A lysine at the head of a helix stood out in the binding site on the bacterial large ribosomal subunit protein uL22, because the starting binder engaged both its backbone and its charged tip. All binding outcomes described here, like the structures behind them, were computed and never measured.

The target sequence: MEAKAIAKGLRLSPIRARLVADMIRGKSVQEALTILNNVNNKSARLTKKVLDSAIANAVNNNGADAATLYVKEARVDAGPVMKRHFFDSRSHIGHRDHRTSHIVIVVATKN

The starting design, a minibinder of 78 residues: PSEEEEEREFRQSPLGKMILRTLDMVNRAGEAGKDIALYRMLLSLLIALVNEDSRLTGEAEGADDDDDADDNVPIEAQ

Predicted structure:
């Protein structure tokens, strides 16, 4: 069984966000939460929110046991295509906020 | 500065190289499964290095005006 959570449109350093994702990939959700709680940056804080949502989905909606969950996938998607689609008049005045970075977390049960 | 330029500067910096190398060692120690003490030591080192990088680059919590906006981004669960 798998559960996924995505946060879209985040302003993050891609290399630092991917570092955090790499640190938790393949870990049990307990170990991943421990890692995220000890990393003191914005990327870890936001990644933890996404992981918490994926765990809650697995546990509350799918009946999974949190002790059996692991981080099957953790990635940061930069959206070059989405950058082109967000040049329109809805942009904030003069700012560089057209980036869309997504944090994607997939948790799954080990057999 | 472009995100590609930031990545290059990180990978070339001494701290960036230490972080990437330590990350690889943590992953290898975890795969071996036999040396939990080595894994925990390397993981603690990795976390300390990443926190130092965050302090030096301004990525620490509360360093950016955009923090509140990102905290309010909805999380889509599937």
């Amino acid at each position: 069984m798998e559960a996924k959570a995505i946060a879209k449109g985040l302003r993050l350093s891609p290399i630092r966000a991917r570092l955090v994702a790499d640190m938790i990939r393949g870990k049990s959700v307990q170990e991943a939460l421990t890692i995220l709680n000890n990393v003191n940056n914005k990327s870890a804080r936001l990644t933890k929110k996404v992981l918490d949502s994926a765990i809650a989905n697995a546990v509350n909606n799918n009946g999974a046991d949190a002790a059996t969950l692991y981080v099957k996938e953790a990635r940061v998607d930069a959206g070059p295509v989405m950058k082109r689609h967000f040049f329109d008049s809805r942009s904030h005045i003069g700012h560089r906020d057209h980036r869309t970075s997504h944090i994607v977390i997939v948790v799954a049960t080990k057999n | 500065p472009s995100e590609e330029e930031e990545e290059r500067e990180f990978r070339q910096s001494p701290l960036g190289k230490m972080i990437l190398r330590t990350l690889d060692m943590v992953n290898r120690a975890g795969e071996a499964g036999k040396d939990i003490a080595l894994y925990r030591m390397l993981l603690s080192l990795l976390i300390a290095l990443v926190n130092e990088d965050s302090r030096l680059t301004g990525e620490a919590e509360g360093a950016d005006d955009d923090d509140d906006a990102d905290d309010n981004v909805p999380i889509e669960a599937q």

That lysine was target K42, part of a basic surface that included target R11, R16, R45 and K49. The binder met these with acidic side chains, many from its fourth helix. Its first three helices covered the nonpolar target residues I15, L19, M23 and I35, and its tail paired as a strand with target K4 and I6. Below, residues belong to the binder unless marked as the target's.

The first variant combined N27E, E76W and Q78M, and predicted affinity was essentially unchanged. W76 gave up the salt bridge to target K8, and E27 brought a like charge near target D22. Both new tail residues kept their backbone hydrogen bonds to the target strand, suggesting that this pairing could survive quite different side chains.

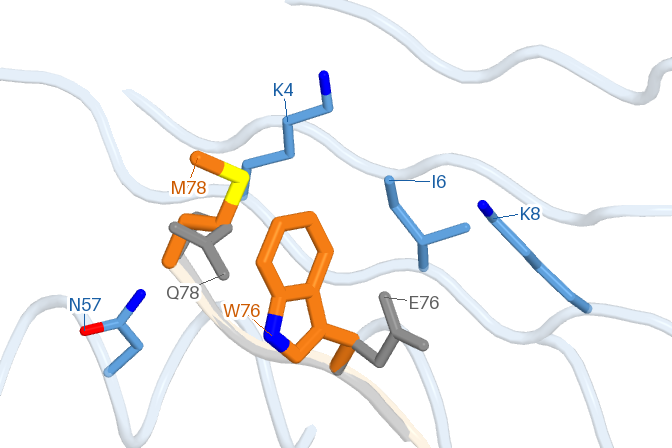
Q78M and E76W beside target K4, I6, K8 and N57, with old side chains in gray, new ones in orange and target residues in blue. These views use one predicted model apiece and draw its polar contacts as dashes; the discussion ignores those that don't recur across predictions.

E6K, N27L and I75V, also made on the starting design, had a neutral predicted effect. The charge reversal in the first helix removed bonds to target S13 and R16, while V75 left target K49, V50 and S53 for target A5. L27 settled against target D22, which may have offered some compensation.

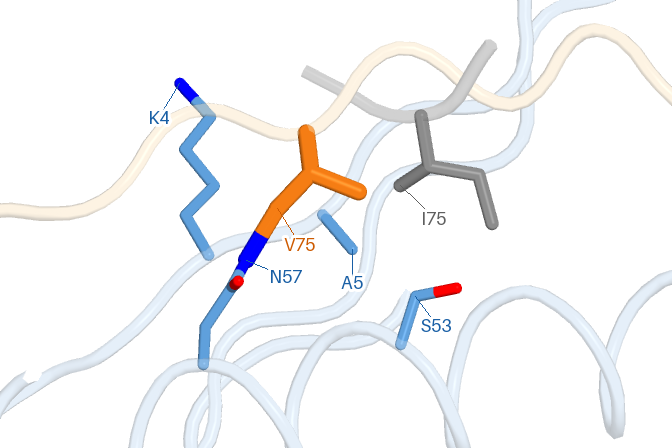
I75V near target K4, A5, S53 and N57, with the old binder laid onto the new pose.

With E61A, D70N and A77V, the modelled interface improved, and this variant became the best design so far. In the tail, the larger V77 reached target S53 as well as N57. Loop residue 61 moved from target R45 to N41, and N70 kept its hold on target L10, R11 and L46 without the salt bridge to target K42. Elsewhere, R40 gained a salt bridge to target E31. No single swap could be credited.

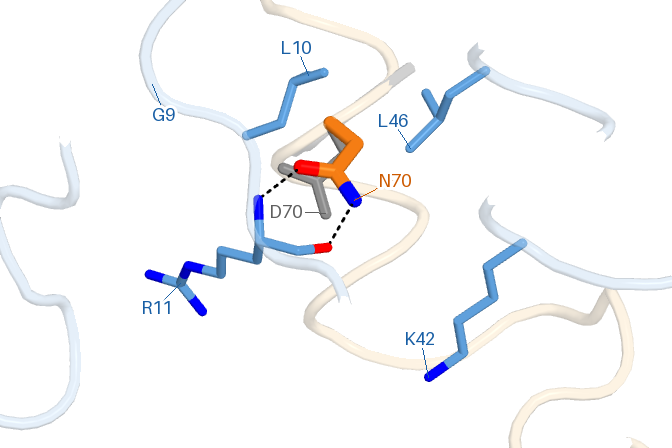
D70N among target L10, R11, K42 and L46.

The next variant carried R40N, N70D and V77A, and predicted affinity was lower. D70 recovered its salt bridge to target K42, but A77 no longer reached target S53, and N40 in the third helix lost the link to target E31. The restored charge pair apparently did not make up for those losses.

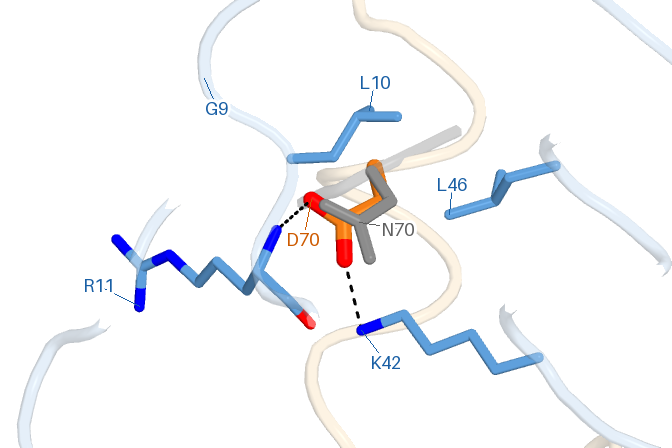
N70D among target L10, R11, K42 and L46.

F10I, L23R and A61D produced a predicted loss. I10 no longer covered target L19, and R23 in the second helix traded its packing against target D22 and M23 for a salt bridge to the aspartate. D61 paired with target R45, while the salt bridges of R40 and E76 disappeared. New ion pairs may have been a poor exchange for covering nonpolar surface.

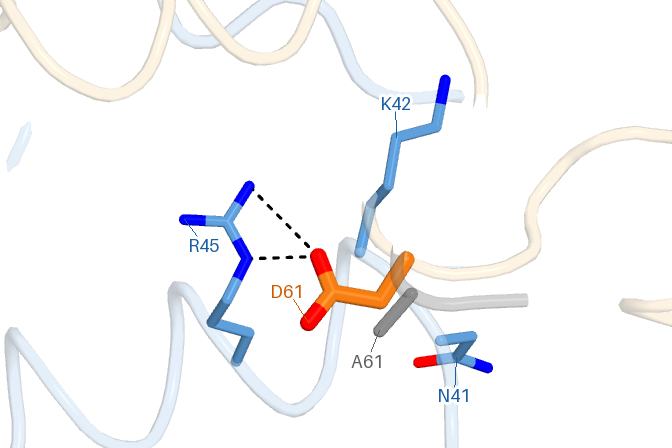
A61D beside target N41, K42 and R45.

Three swaps in the third helix, L43Y, N51S and S54Q, had a strongly negative predicted effect. Where leucine had rested on target I35, the bulkier tyrosine also reached target M23 and K27, and nearby Y39 and R40 lost their bonds to target E31. The shorter S51 held the backbone of target N40 but released target N38. Crowding and lost hydrogen bonding were both plausible causes.

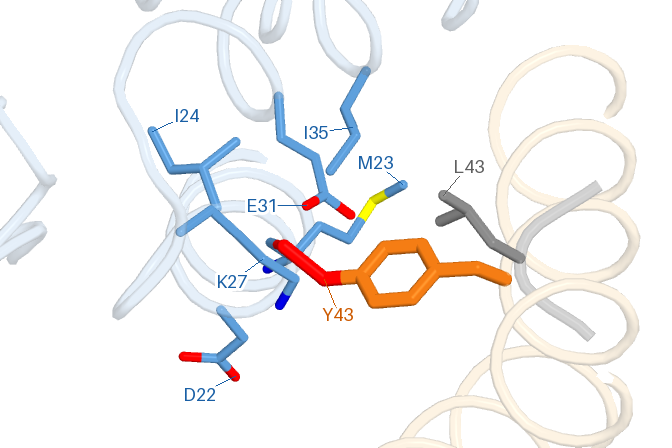
L43Y among target M23, K27, E31 and I35.

G30A, S54A and A63N brought a predicted gain and were carried forward in the new best design so far. A54 replaced a hydrogen bond to target N41 with simple packing, and A61 gained contact with target R45. Positions 30 and 63 had no lasting target contact before or after, so the contacts explained little. Alanine favors helices more than glycine or serine does, and may have steadied the second and third helices.

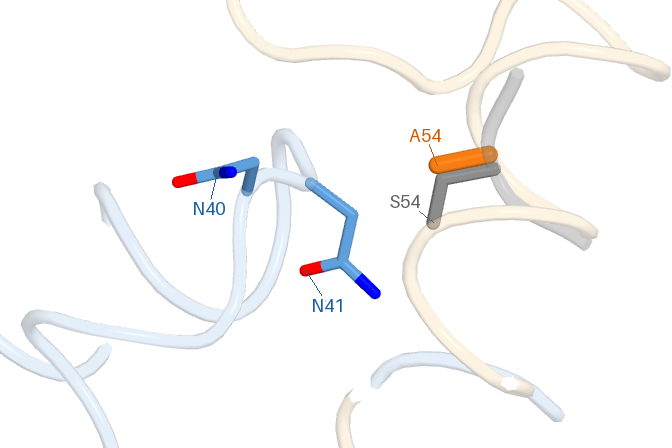
S54A beside target N40 and N41.

Predicted affinity held level with E3P, T57N and D71E. P3 stayed against target P14 but lost the salt bridge to target R99, and residue 57 still only grazed target R16. In the fourth helix, E71 bridged target R45 and K49 just as aspartate had, suggesting that either acid could serve there.

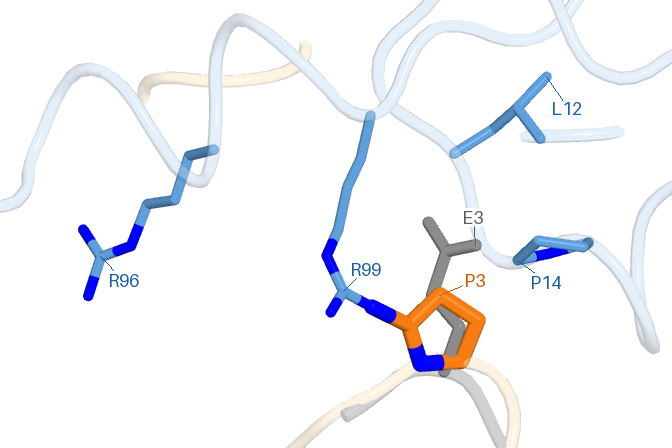
E3P near target L12, P14, R96 and R99.

Under R40N, I75L and V77I, the modelled interface deteriorated sharply. N40 again lost target E31. L75 left the helical surface of target K49, V50 and S53 for target A7, and I77 lost target S53. Valine at 75 had left the same surface in a variant with no net penalty, so the combined loss of contacts was a likelier cause than that move alone.

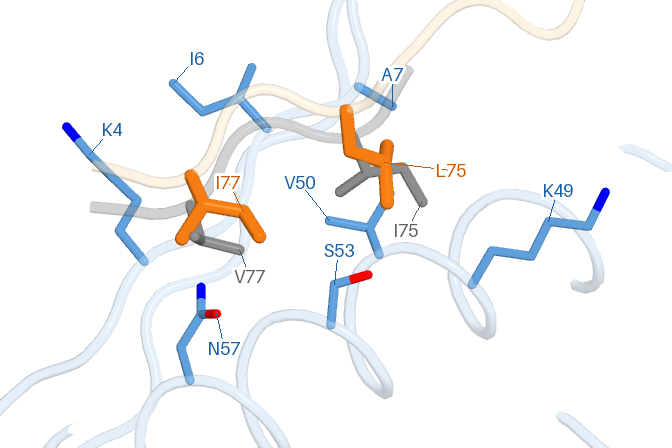
I75L and V77I near target A7, K49, V50, S53 and N57.

The predicted effect of I19M, N51D and E76D was negative. M19 still lay against target L19, although F10 lost contact with it. D51, lacking the amide hydrogens of asparagine, no longer bonded to the backbone of target N38. D76 kept the strand pairing but lost the salt bridge to target K8, perhaps through its shorter reach.

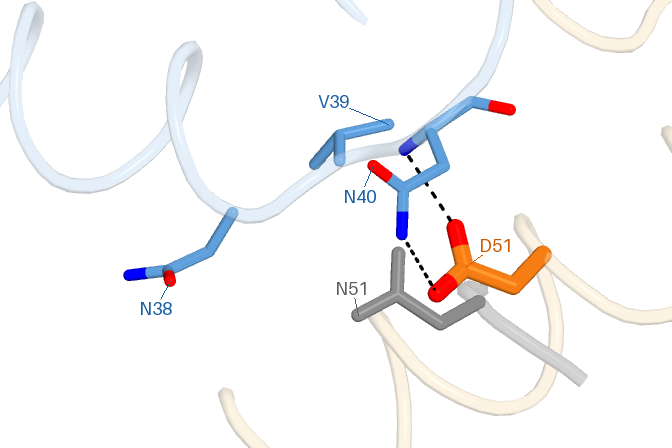
N51D beside target N38, V39 and N40.

A variant with S2L, A54L and E76K showed a large predicted loss. L2 found target D97, while K76 put a positive charge where glutamate had paired with target K8. L54 still touched target N41, but the following loop lost its bonds to target K42 and its contact with target R45. Since losing the salt bridge at 76 had been tolerated with tryptophan, charge repulsion or a disturbed loop seemed more likely explanations.

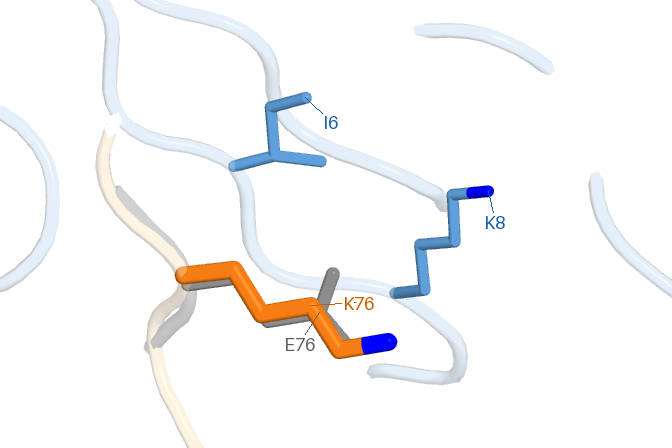
E76K beside target I6 and K8.

F10L, N51W and D53F lowered predicted affinity. The smaller L10 kept target L19 but lost target I15. W51 exchanged the hydrogen bonds to target N38 and N40 for a backbone bond to target V39, and F53 gave up the salt bridge to target R16. Large aromatic rings seemed a poor match for this polar stretch.

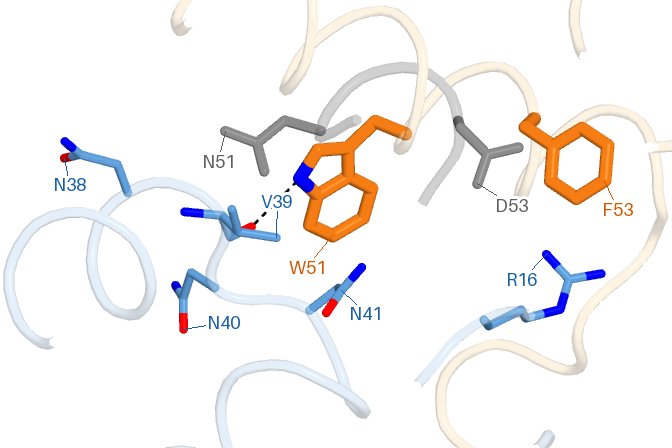
N51W and D53F near target R16, N38, V39, N40 and N41.

With E6A, D71L and I75E, predicted affinity was much lower. A6 lost target S13 and R16, and L71 could not pair with target R45 and K49. E75 abandoned the isoleucine's seat on the target helix, and the binder shifted its pose. Removing acids from a basic surface while putting one into a packing position probably harmed the fit in both ways.

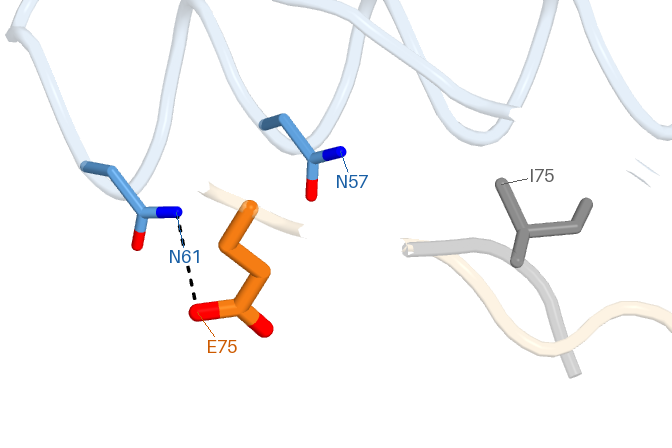
I75E near target N57 and N61, with the old binder laid onto the new pose.

The loop swaps E59K, D64G and V73A had a negative predicted effect. K59 lost both the contact with target R16 and the backbone hydrogen bond to target K42, and G64 lost its salt bridge to the same lysine. A73 only brushed target L10, against which valine had rested. A less acidic loop may have been less able to lie along this basic surface.

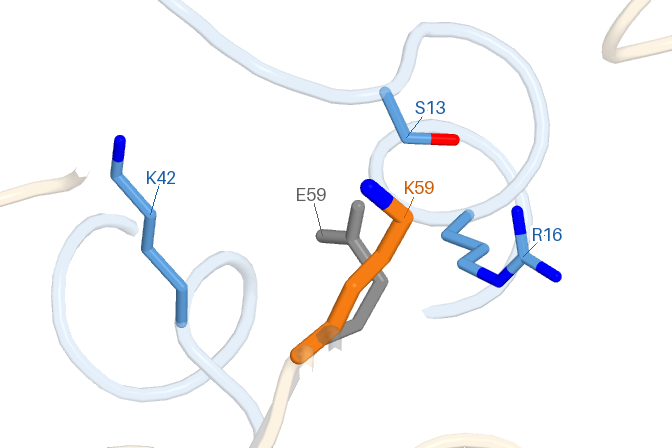
E59K near target S13, R16 and K42.

E7F, D71T and I75E caused a steep predicted loss. F7 touched target I15 as glutamate had, but T71 lost the salt bridges to target R45 and K49, and E75 again left the target helix. The binder once more sat differently. This repetition implicated positions 71 and 75 without separating their contributions.

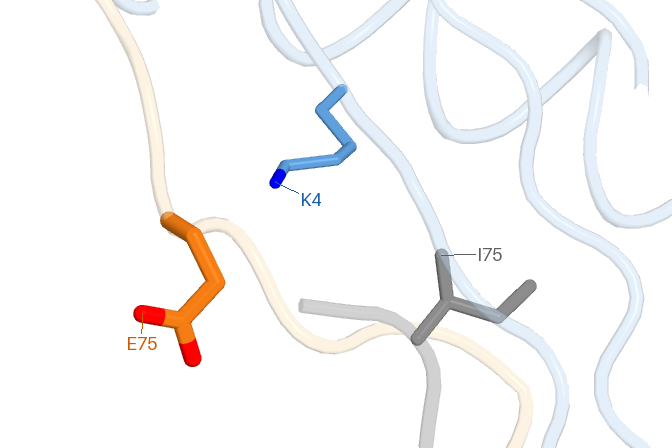
I75E near target K4, with the old binder laid onto the new pose.

E3P, G58P and N70D gave neither a predicted gain nor a loss. P3 lay against target P14 and R99 without a salt bridge, and D70 regained its pairing with target K42. P58 made no lasting contact, but A60 took over from E59 in touching target R16 and bonding to the backbone of target K42. The loop appeared able to slip by a residue and keep its hold.

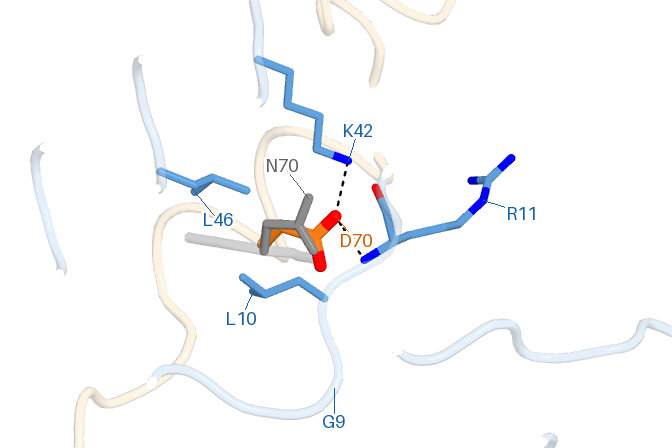
N70D with target G9, L10, R11, K42 and L46.

The modelled interface deteriorated with E6Q, D53E and D67Y. E53 preserved its salt bridge to target R16, whereas Q6 scarcely reached that arginine. Y67 lost target K42 and R45, and neighboring D66 let go of target R11. Given the earlier tolerance of lysine at position 6, the loosened fourth helix was the more plausible cause.

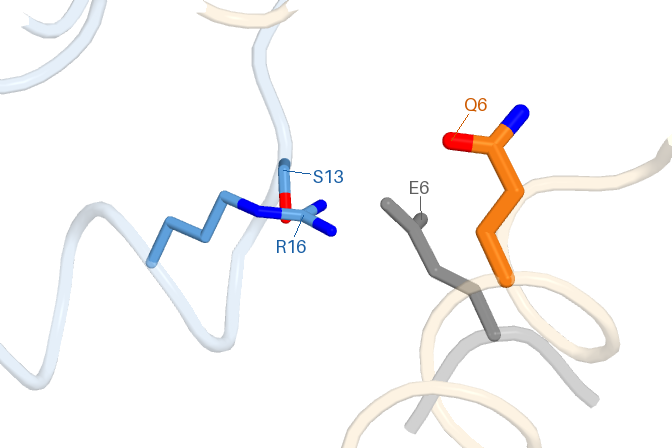
E6Q beside target S13 and R16.

For S13Q, D53Y and D66E, predicted affinity was lower. Residue 13 stayed clear of the target. Y53 leaned on target R16 but could not balance its charge, and E66 turned from target R11 to K42, which D64 in turn released. Keeping a negative charge at 66 had not been enough to keep its partner.

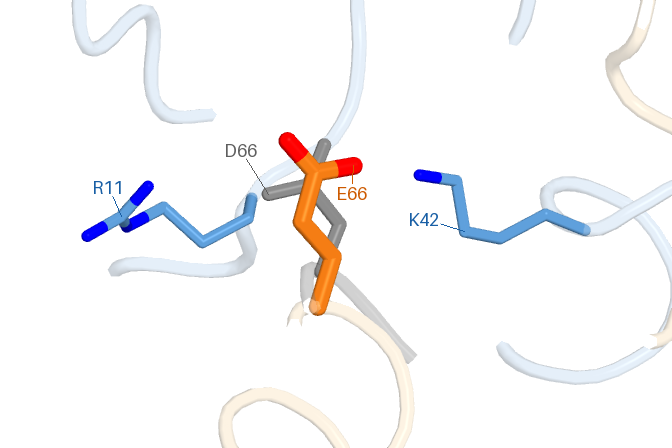
D66E beside target R11 and K42.

N27L, N70D and V73A left predicted affinity about where it was. L27 rested against target D22, D70 paired with target K42, and A73 largely withdrew from target L10. This suggested that the earlier loss involving V73A owed more to the accompanying swaps at 59 and 64.

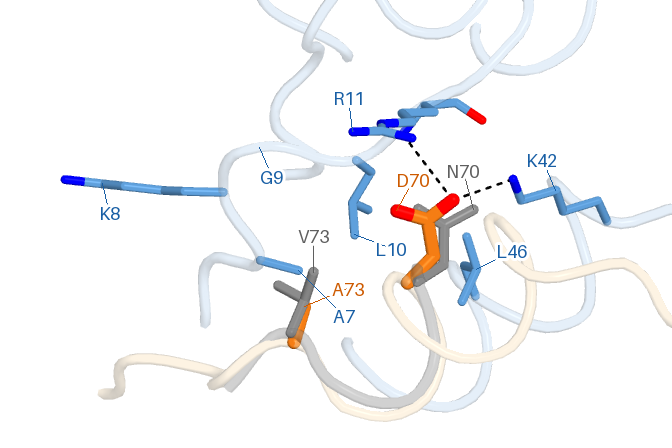
N70D and V73A near target K8, L10, R11, K42 and L46.

The best design overall carried G30A, S54A, E61A, A63N, D70N and A77V. Its predicted affinity was higher than that of the starting design, and its interface was modelled with confidence.

Its sequence: PSEEEEEREFRQSPLGKMILRTLDMVNRAAEAGKDIALYRMLLSLLIALVNEDARLTGEAAGNDDDDDANDNVPIEVQ

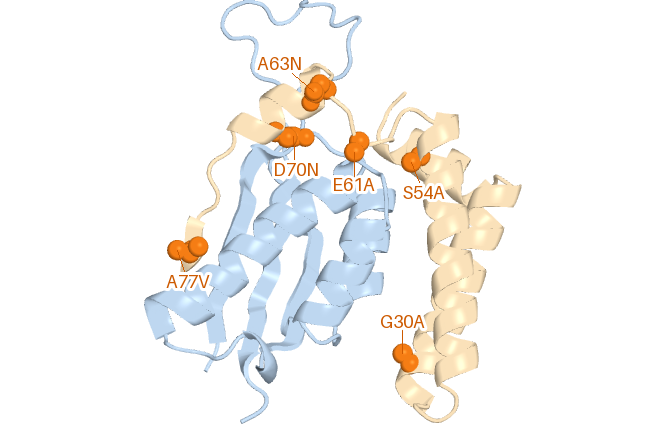
The whole final complex, with the target in pale blue, the binder in pale orange and side chains that differ from the start as orange spheres.

Because every variant carried several swaps, the lessons for single positions remained inferences. The predictions favored acids facing the target's basic surface: D53 at target R16, E59 and D64 around target K42, D66 at target R11, D67 at target R45, and either acid at 71 for target R45 and K49. R40 supplied the opposite charge for target E31. They also favored nonpolar cover from F10, I19, L23, L43 and L46 over target I15, L19, M23 and I35.

Near target N38 to N41, the preferred side chains were a hydrogen-bonding asparagine at 51 and small alanines at 54 and 61. The tail did best with its backbone paired to target K4 and I6, isoleucine or valine at 75, and valine at 77. Positions 3 and 27 were permissive, and 70 accepted asparagine or aspartate. The predictions argued against bulky replacements at 43, 51, 53 and 54, lysine at 59 or 76, and especially an acid at 75 combined with loss of the acid at 71.